A nanobody against a bacterial MoaD/ThiS family protein

An aspartate sits just past the end of a beta strand in the target, a bacterial MoaD/ThiS family protein. It begins a loop that leads to a short helix, in a region where charged side chains lie among leucines and isoleucines.

The target sequence is MELHLGGYLGWYLPQKSGRLTIHLDKPIPLIELVTQLKLPSAEIAIAAVNGTLVSLHDAEVSDGDQVELHPPIGGG

The starting nanobody is QVQLQESGGGLVQPGSSLRLSCAASGFNFEDSTLAWVRQAPGKGPEWVSSIIGGGRIRWYATSVKGRFSISRDNPSKTLYLQMNSLRPEDSAVYYCAREDDDDEDGDKYYRGQGTQVTVSS

This is the structural model for those sequences.
């Protein structure tokens, strides 16, 4: 799957990159992916899978998906 | 003491494949997120790929997606990088690294001595 991290979210990763190719052995909950990458879920305001807005806690992601995660607009 | 030893590098032609290995000791291997990082002459370090402790989630830099495959064998405490369709721009010293996320520094990681990969016609 392809993951796009908008805004400052890429800074939570060691490589400081907002674009990742991720391989999953099987579909997993989006929140599990977020937890395993050590992204703080409270910093994610918008989630989309294959162009469709989804709930971070209810969505599932699979290999081949296009996933976008974005922080709150205006960031303080 | 954390120890990481990379091996498997060499001089190969473009389009060839290599498999790198990293022997690990001194830490809880099966619970650690591990990575491959490479450094070409005159450039800074470039992250290549990472794998979580269970191996079920693996992620890759865009520059290597579809060509490289990271894997691990927890019983033998060994990390692998299968590199296919090698290109001259993949030439670098390749390091395995442990991502240490509990230290106060936050982005500190430990790496071995590296193994040289050279792709040249």
């Amino acid at each position: 799957m392809e993951l796009h991290l908008g805004g400052y979210l890429g800074w939570y990763l060691p490589q400081k990159s907002g674009r990742l190719t991720i391989h999953l052995d099987k579909p997993i909950p989006l929140i599990e992916l977020v937890t395993q990458l050590k992204l703080p879920s409270a910093e994610i305001a918008i989630a989309a899978v294959n162009g469709t807005l989804v709930s971070l806690h209810d969505a599932e992601v699979s290999d081949g998906d296009q996933v976008e995660l974005h922080p709150p607009i205006g960031g303080g | 003491q954390v120890q990481l030893q990379e091996s498997g590098g060499g001089l190969v032609q473009p389009g060839s494949s290599l498999r790198l290995s990293c022997a690990a000791s001194g830490f809880n291997f099966e619970d650690s997120t591990l990575a491959w990082v490479r450094q070409a002459p005159g450039k800074g370090p470039e992250w290549v790929s990472s794998i979580i402790g269970g191996g079920r989630i693996r992620w890759y830099a865009t520059s290597v997606k579809g060509r490289f495959s990271i894997s691990r064998d927890n019983p033998s405490k060994t990390l692998y990088l299968q590199m296919n369709s090698l290109r001259p721009e993949d030439s670098a010293v390749y390091y395995c690294a442990r991502e240490d996320d509990d230290d106060e520094d936050g982005d500190k990681y430990y790496r071995g001595q590296g193994t040289q990969v050279t792709v040249s016609s």

Residues are numbered sequentially along each chain, not by an antibody convention. All structures and effects on binding are computed estimates, presumably reasonable but never measured. Each variant is made from the parent sequence, meaning the best design up to that point.

The first variant is S32T + K108Y, in CDR1 and CDR3. The starting nanobody has no reliable placement on the target, so its Ser32 and Lys108 have no assignable partners. For this binder, the pair is predicted to help binding greatly. A defined complex appears, with Tyr108 resting against target Pro14 and hydrogen bonding to target Gln15, while Thr32 makes no lasting contact. Aromatic rings pack well on proline, which makes tyrosine the likelier contributor, but neither mutation is tested alone. Both are carried forward.

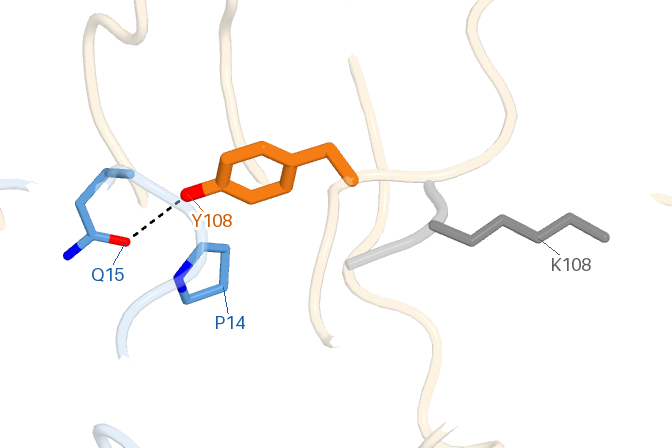
K108Y beside target Pro14 and Gln15, with the old binder laid onto the new pose, the old side chain gray, the new one orange and target residues blue. Throughout, dashed lines are the polar contacts of just the one model drawn; the discussion ignores those that don't recur across predictions.

R56S alters a CDR2 arginine that forms a salt bridge with target Glu32 and a main-chain hydrogen bond with the target's loop aspartate, Asp25. Versus the parent sequence, this variant is predicted to be about as good a binder, and it is not adopted. Serine keeps the backbone bond and lies against Asp25, but the Glu32 bridge goes, as does one between binder Asp101 and target Lys38. These charge pairs apparently add little, perhaps because water competes for them.

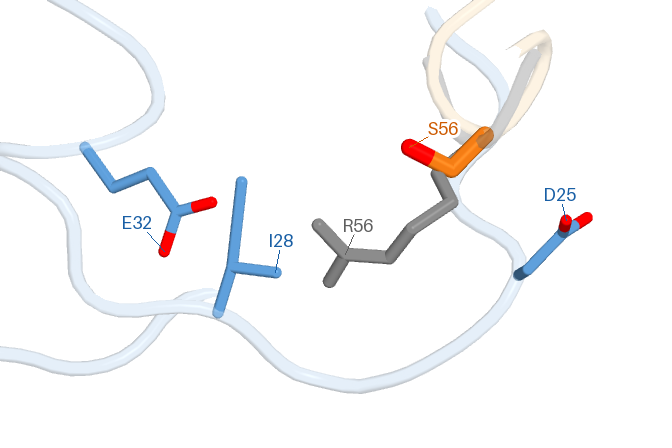
R56S with target Asp25, Ile28 and Glu32.

G55E + W59R introduces charges into CDR2. Gly55 only grazes target Asp25, whereas Trp59 covers target Leu20, Ile22 and Leu37. In this mutant, predicted binding is sharply diminished, and the pair is discarded. No dependable complex remains. Replacing a broad indole with a charged group over aliphatic side chains is a plausible cause, although a glutamate near Asp25 could also be repelled.

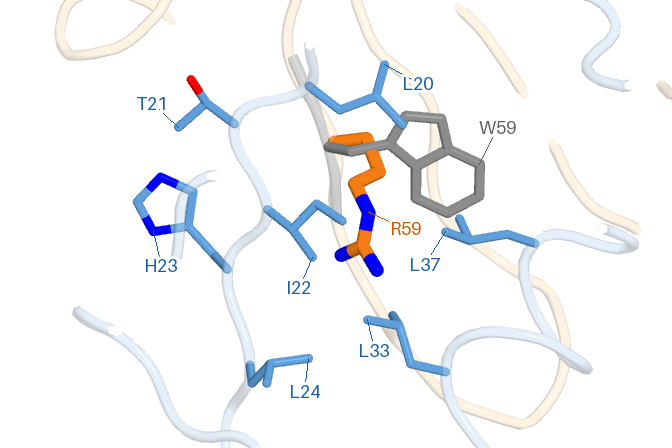
W59R, laid onto the earlier design's pose, with target residues including Leu20, Ile22 and Leu37.

R56Q + G106S replaces the arginine that pairs with target Glu32, along with a CDR3 glycine that brushes target Pro14. The computed outcome is no real change in binding, and the parent sequence stands. Gln56 retains the backbone bond to target Asp25, Ser106 has no stable partner, and binder Asp101 again loses target Lys38. The charge at binder position 56 looks dispensable.

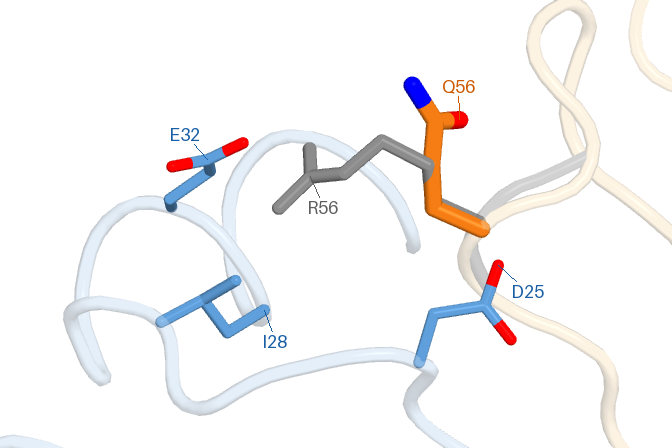
R56Q with target Asp25, Ile28 and Glu32.

I57Y changes a CDR2 isoleucine that nestles among target Leu24, Ile28, Leu33 and Gln36, between strand and helix. The mutation is expected to hinder binding severely and is dropped. The nanobody no longer takes up a clear position. Tyrosine is probably too long, and too polar at its tip, for this largely hydrophobic recess.

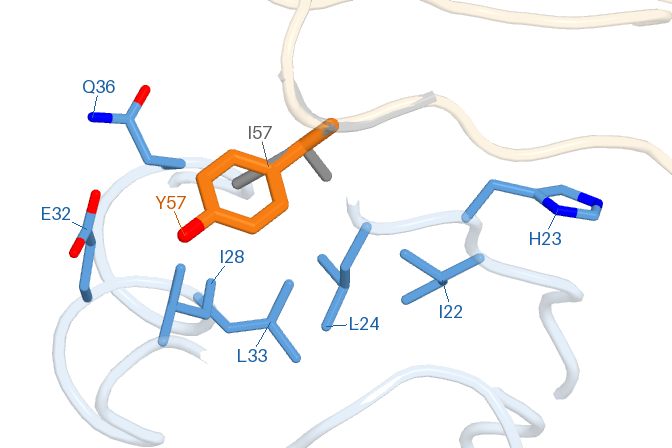
I57Y, laid onto the earlier design's pose, with target residues including Leu24, Ile28, Leu33 and Gln36.

R56Y puts an aromatic ring in place of the arginine that meets target Asp25 and Glu32. Against the parent sequence, the variant is predicted to be the stronger binder, and it becomes the new parent. Tyr56 keeps the backbone bond, lies across target Asp25, Ile28 and Glu32, and hydrogen bonds to Glu32. Elsewhere, binder Asp100 takes over target Lys38 from Asp101, and binder Tyr108 slips off target Pro14. The advantage seems to come from combining broad packing with a polar bond.

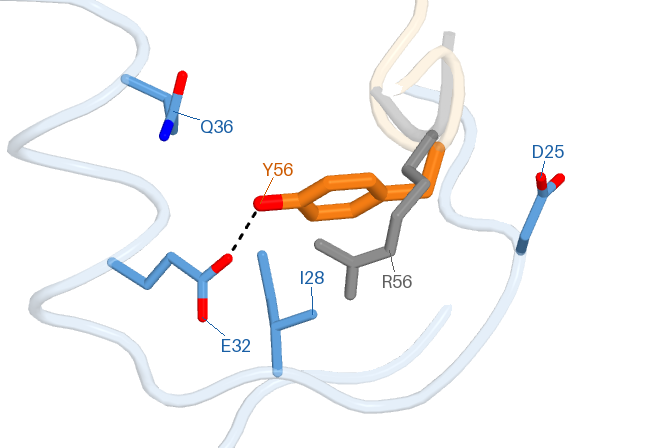
R56Y with target Asp25, Ile28, Glu32 and Gln36.

Y56F + E99R removes the hydroxyl that bonds to target Glu32 and reverses the charge of a CDR3 residue lying against target Pro14. Modelled binding is diminished in this mutant, which is not kept. Phe56 still meets target Asp25 and Ile28 but leaves Glu32. Arg99 touches target Pro14 and Lys38 and bonds to the backbone of target Leu37. Binder Asp101 replaces Asp100 at Lys38, and binder Tyr108 regains Pro14. Either the missing hydroxyl or a positive charge beside the lysine could be responsible.

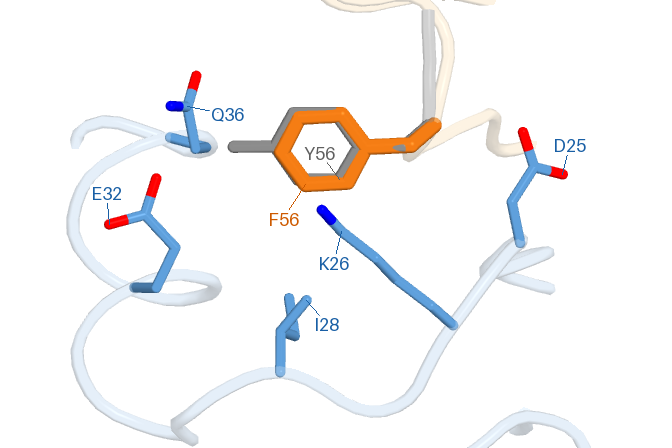
Y56F with target Asp25, Lys26, Ile28, Glu32 and Gln36.

Y56R + W59Y returns arginine to the tyrosine's place beside target Glu32 and shrinks the ring covering target Leu20, Ile22 and Leu37. The predicted outcome is a large loss of binding, so the parent sequence stays. The complex is no longer well defined. Because the earlier parent held its place with Arg56 and differs only at position 59, the collapse points to W59Y. Tyrosine presumably offers too little nonpolar surface there.

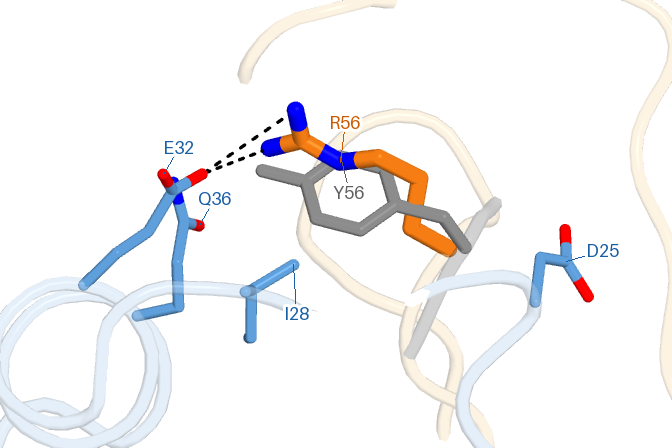
Y56R with target Asp25, Ile28, Glu32 and Gln36.

Y56L substitutes a branched aliphatic chain for the ring spanning target Asp25, Ile28 and Glu32. For this binder, the mutation is predicted to hinder binding greatly, and it is rejected. No trustworthy placement emerges. Serine, glutamine and arginine all allowed a defined complex, so loss of the ring is not a sufficient explanation. Leucine may suit this acidic edge poorly because it offers neither a polar group nor a flat face.

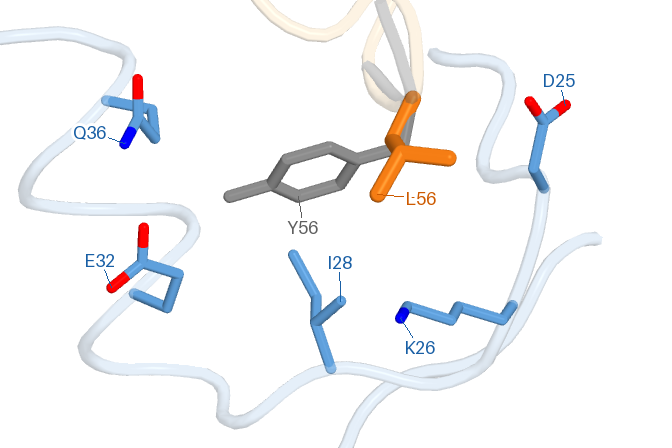
Y56L with target Asp25, Lys26, Ile28, Glu32 and Gln36.

S50E changes a CDR2 serine that has no consistent contact with the target. Compared with the parent sequence, the variant is expected to be a much weaker binder and is set aside. Glu50 just reaches target Pro14 and Gln15, binder Arg58 gains packing on target His23, and binder Asp100 loses target Lys38. These shifts do not explain so large an effect, though partly burying an unpaired carboxylate might.

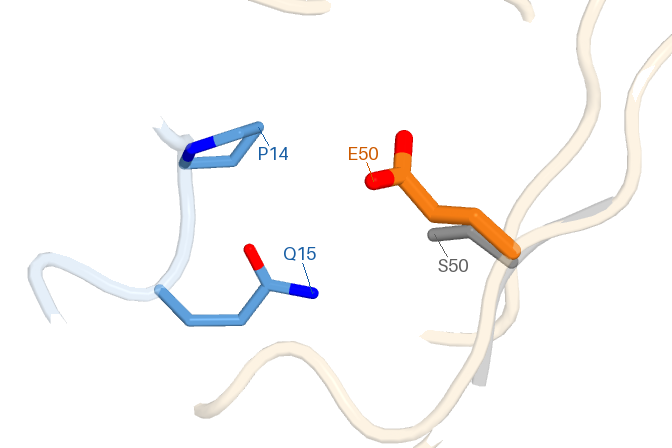
S50E with target Pro14 and Gln15.

I52Y enlarges a CDR2 residue that leans on Gln36 of the target helix. The mutant's computed binding is greatly diminished, and isoleucine is retained. The nanobody has no settled position, which suggests that there is little room for a ring against the helix.

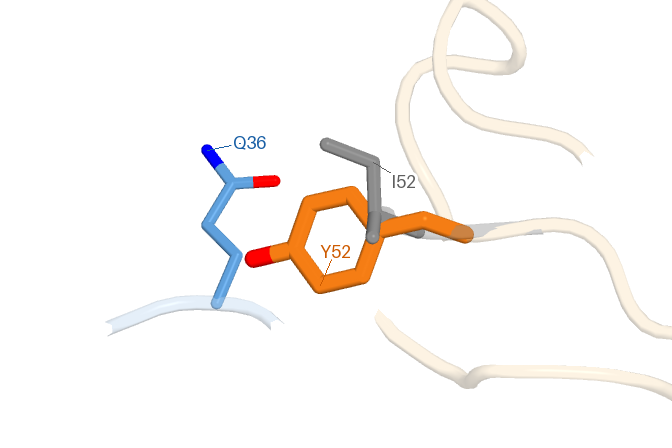
I52Y with target Gln36.

Y56F, now alone, takes away only the hydroxyl through which binder Tyr56 bonds to target Glu32. The modelled outcome is a loss of binding, and tyrosine stays. Phe56 preserves the backbone bond and the packing on target Asp25, Ile28 and Glu32, but lacks the side-chain hydrogen bond. That bond therefore probably accounts for part of tyrosine's advantage.

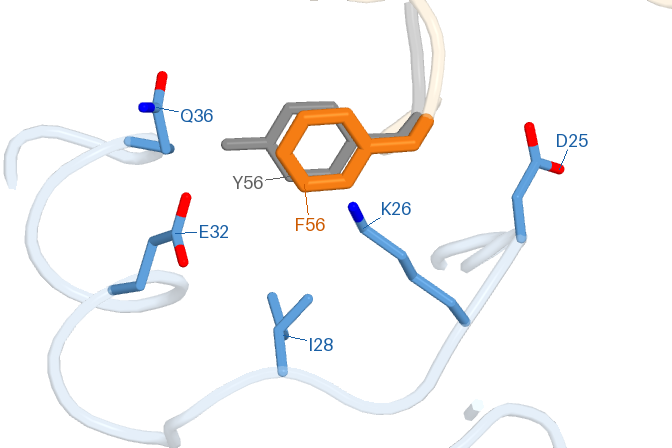
Y56F beside target Asp25, Lys26, Ile28, Glu32 and Gln36.

I57V + Y108F trims the isoleucine seated among target Leu24, Ile28, Leu33 and Gln36, together with a tyrosine that has no steady partner in this parent. The pair is predicted to hinder binding and is not taken up. Val57 reaches only Leu24 and Leu33. Phe108 meets target Pro14, binder Tyr56 gains a hydrogen bond to target Gln36, and binder Glu99 replaces Asp100 at target Lys38. An underfilled recess may outweigh these gains, although the mutations are not separated.

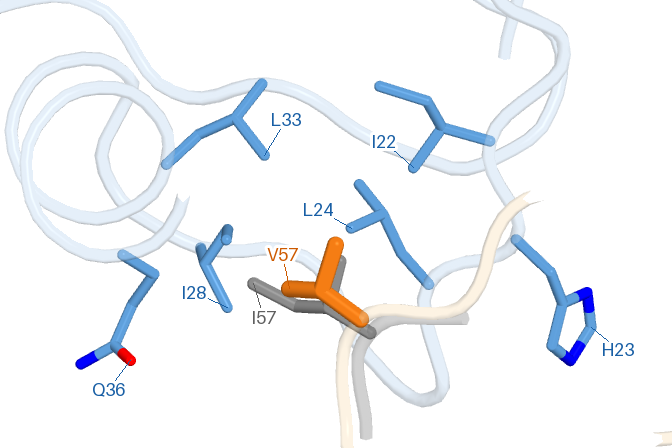
I57V with target residues including Leu24, Ile28, Leu33 and Gln36.

N28T alters a CDR1 asparagine with no persistent target contact. Versus the parent sequence, the variant is predicted to bind about equally well, and the parent is unchanged. Thr28 likewise finds no partner, while binder Tyr108 regains target Pro14 and binder Asp100 loses target Lys38. The position is probably too far from the interface to matter much.

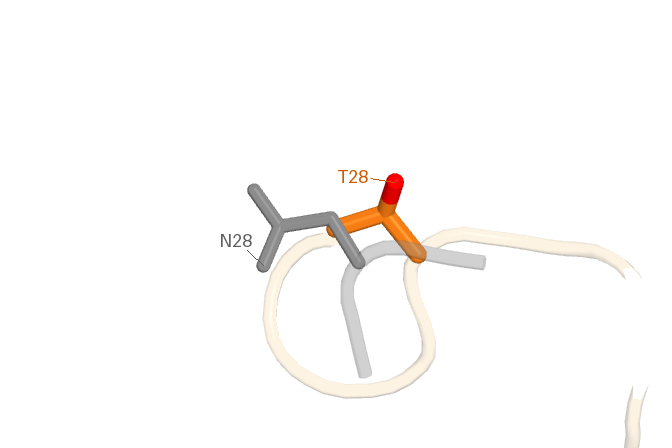
N28T, with no target residue near enough to be drawn.

I57V + R58L shortens the isoleucine in the recess and replaces its neighbor, an arginine with a backbone bond to target His23 and a salt bridge to target Asp25. Predicted binding is heavily diminished in this mutant, and neither change is kept. Val57 again loses target Ile28 and Gln36. Leu58 keeps the backbone bond and rests on His23 but cannot pair with Asp25, and binder Tyr56 also stops packing on that aspartate. The steeper drop than with I57V + Y108F suggests a role for the Arg58 salt bridge, without isolating it.

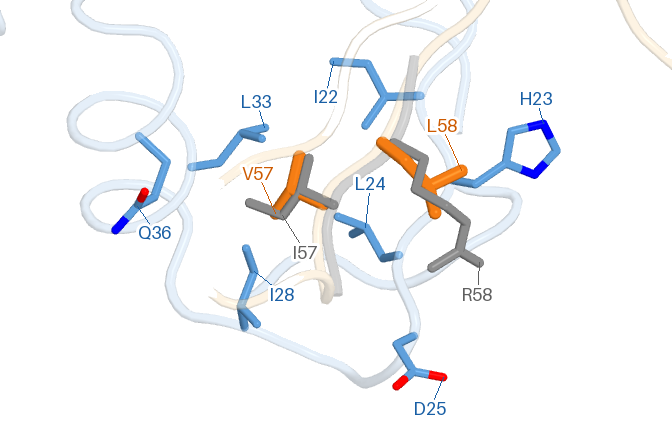
I57V + R58L with target residues including His23, Leu24, Asp25, Ile28 and Leu33.

G106P + D107G changes adjacent CDR3 residues, neither in regular contact with the target. The predicted outcome is a gain in binding, and the variant becomes the parent sequence. Pro106 has no stable partner and Gly107 only skims target Pro14. However, binder Tyr108 recovers both its packing on Pro14 and its hydrogen bond to target Gln15, and binder Glu99 takes over target Lys38 from Asp100. Proline restricts the backbone and glycine permits unusual turns, so together they may reshape the loop to present its other side chains better.

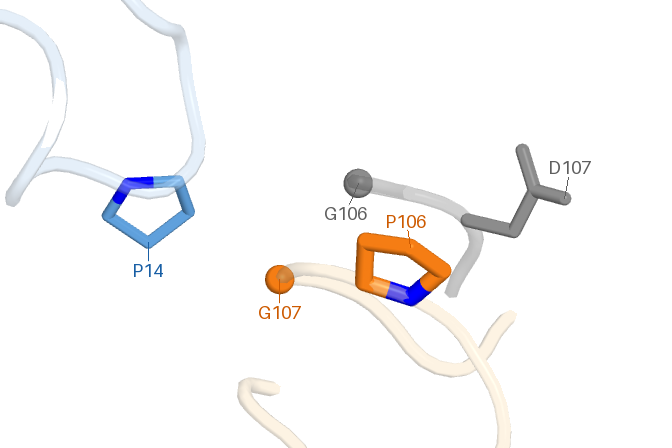
G106P + D107G with target Pro14.

Y56K + I57F replaces both the tyrosine bonded to target Glu32 and the isoleucine lodged between the target's strand and helix. For this binder, the combination is expected to hinder binding severely, and it is discarded. No reliable complex forms. Lysine gives up the ring's packing, and phenylalanine may crowd the recess as Tyr57 seemed to, but their shares cannot be told apart.

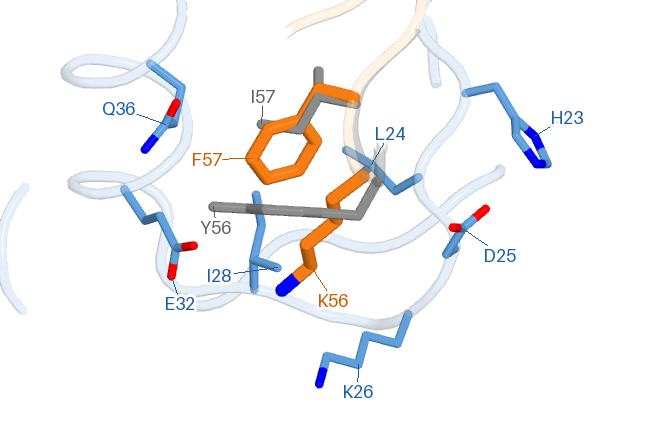
Y56K + I57F, laid onto the earlier design's pose, with target residues including Leu24, Asp25, Ile28 and Glu32.

I52F + Y108L changes the isoleucine against target Gln36 and the tyrosine that engages target Pro14 and Gln15. Relative to the parent sequence, the variant is computed to be a far weaker binder and is not adopted. Its placement becomes uncertain. A ring at binder position 52 may again be too bulky, and Leu108 can supply neither an aromatic face nor a side-chain hydrogen bond, so either mutation could contribute.

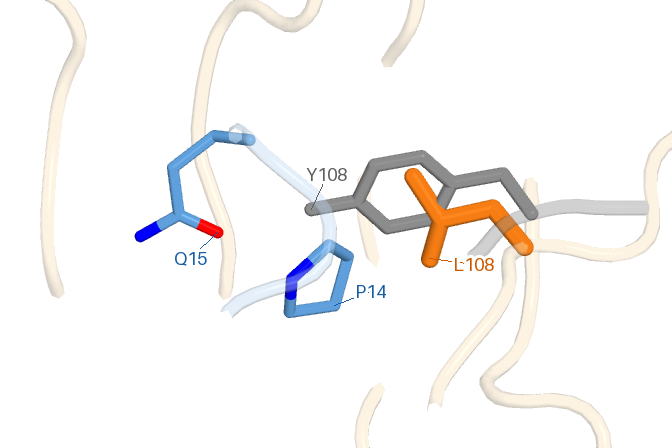
Y108L with target Pro14 and Gln15.

The best design overall carries S32T + R56Y + G106P + D107G + K108Y. It is predicted to bind far better than the starting nanobody, with moderate confidence in the modelled interface.

Its sequence is QVQLQESGGGLVQPGSSLRLSCAASGFNFEDTTLAWVRQAPGKGPEWVSSIIGGGYIRWYATSVKGRFSISRDNPSKTLYLQMNSLRPEDSAVYYCAREDDDDEDPGYYYRGQGTQVTVSS

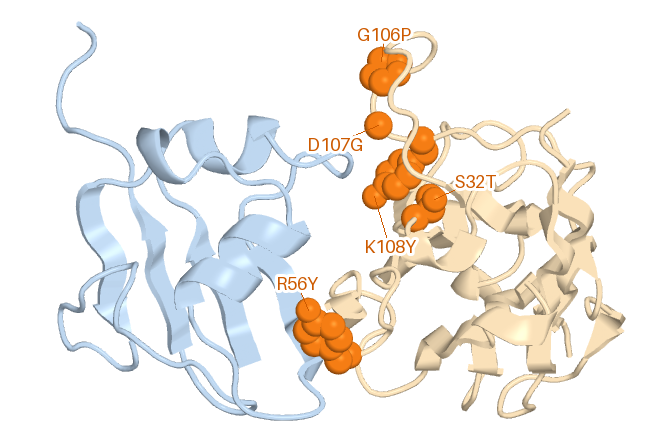
The whole final complex, with the target pale blue, the binder pale orange and the side chains that differ from the start as orange spheres.

The predictions favor a binder that runs along the target's strand, with main-chain hydrogen bonds from binder Tyr56, Arg58 and Tyr60 to target Asp25, His23 and Thr21, respectively. On that segment they prefer tyrosine at 56 for its ring and its bond to target Glu32, isoleucine at 57 to fill the recess, and tryptophan at 59 to cover target Leu20, Ile22 and Leu37. Arginine at 58 probably helps by pairing with Asp25. Around this core, binder Ile52 meets target Gln36, framework Trp47 rests on target Gln15 and Leu20, and framework Lys65 pairs with target Glu2, though the framework contacts are untested. The favored CDR3 holds Tyr108 against target Pro14 and Gln15, with Glu99 near target Lys38. In the binder, the predictions argue against aromatic rings at 52 or 57, leucine or phenylalanine at 56, glutamate at 50 and, on the evidence of paired mutations, valine at 57 or replacement of Trp59.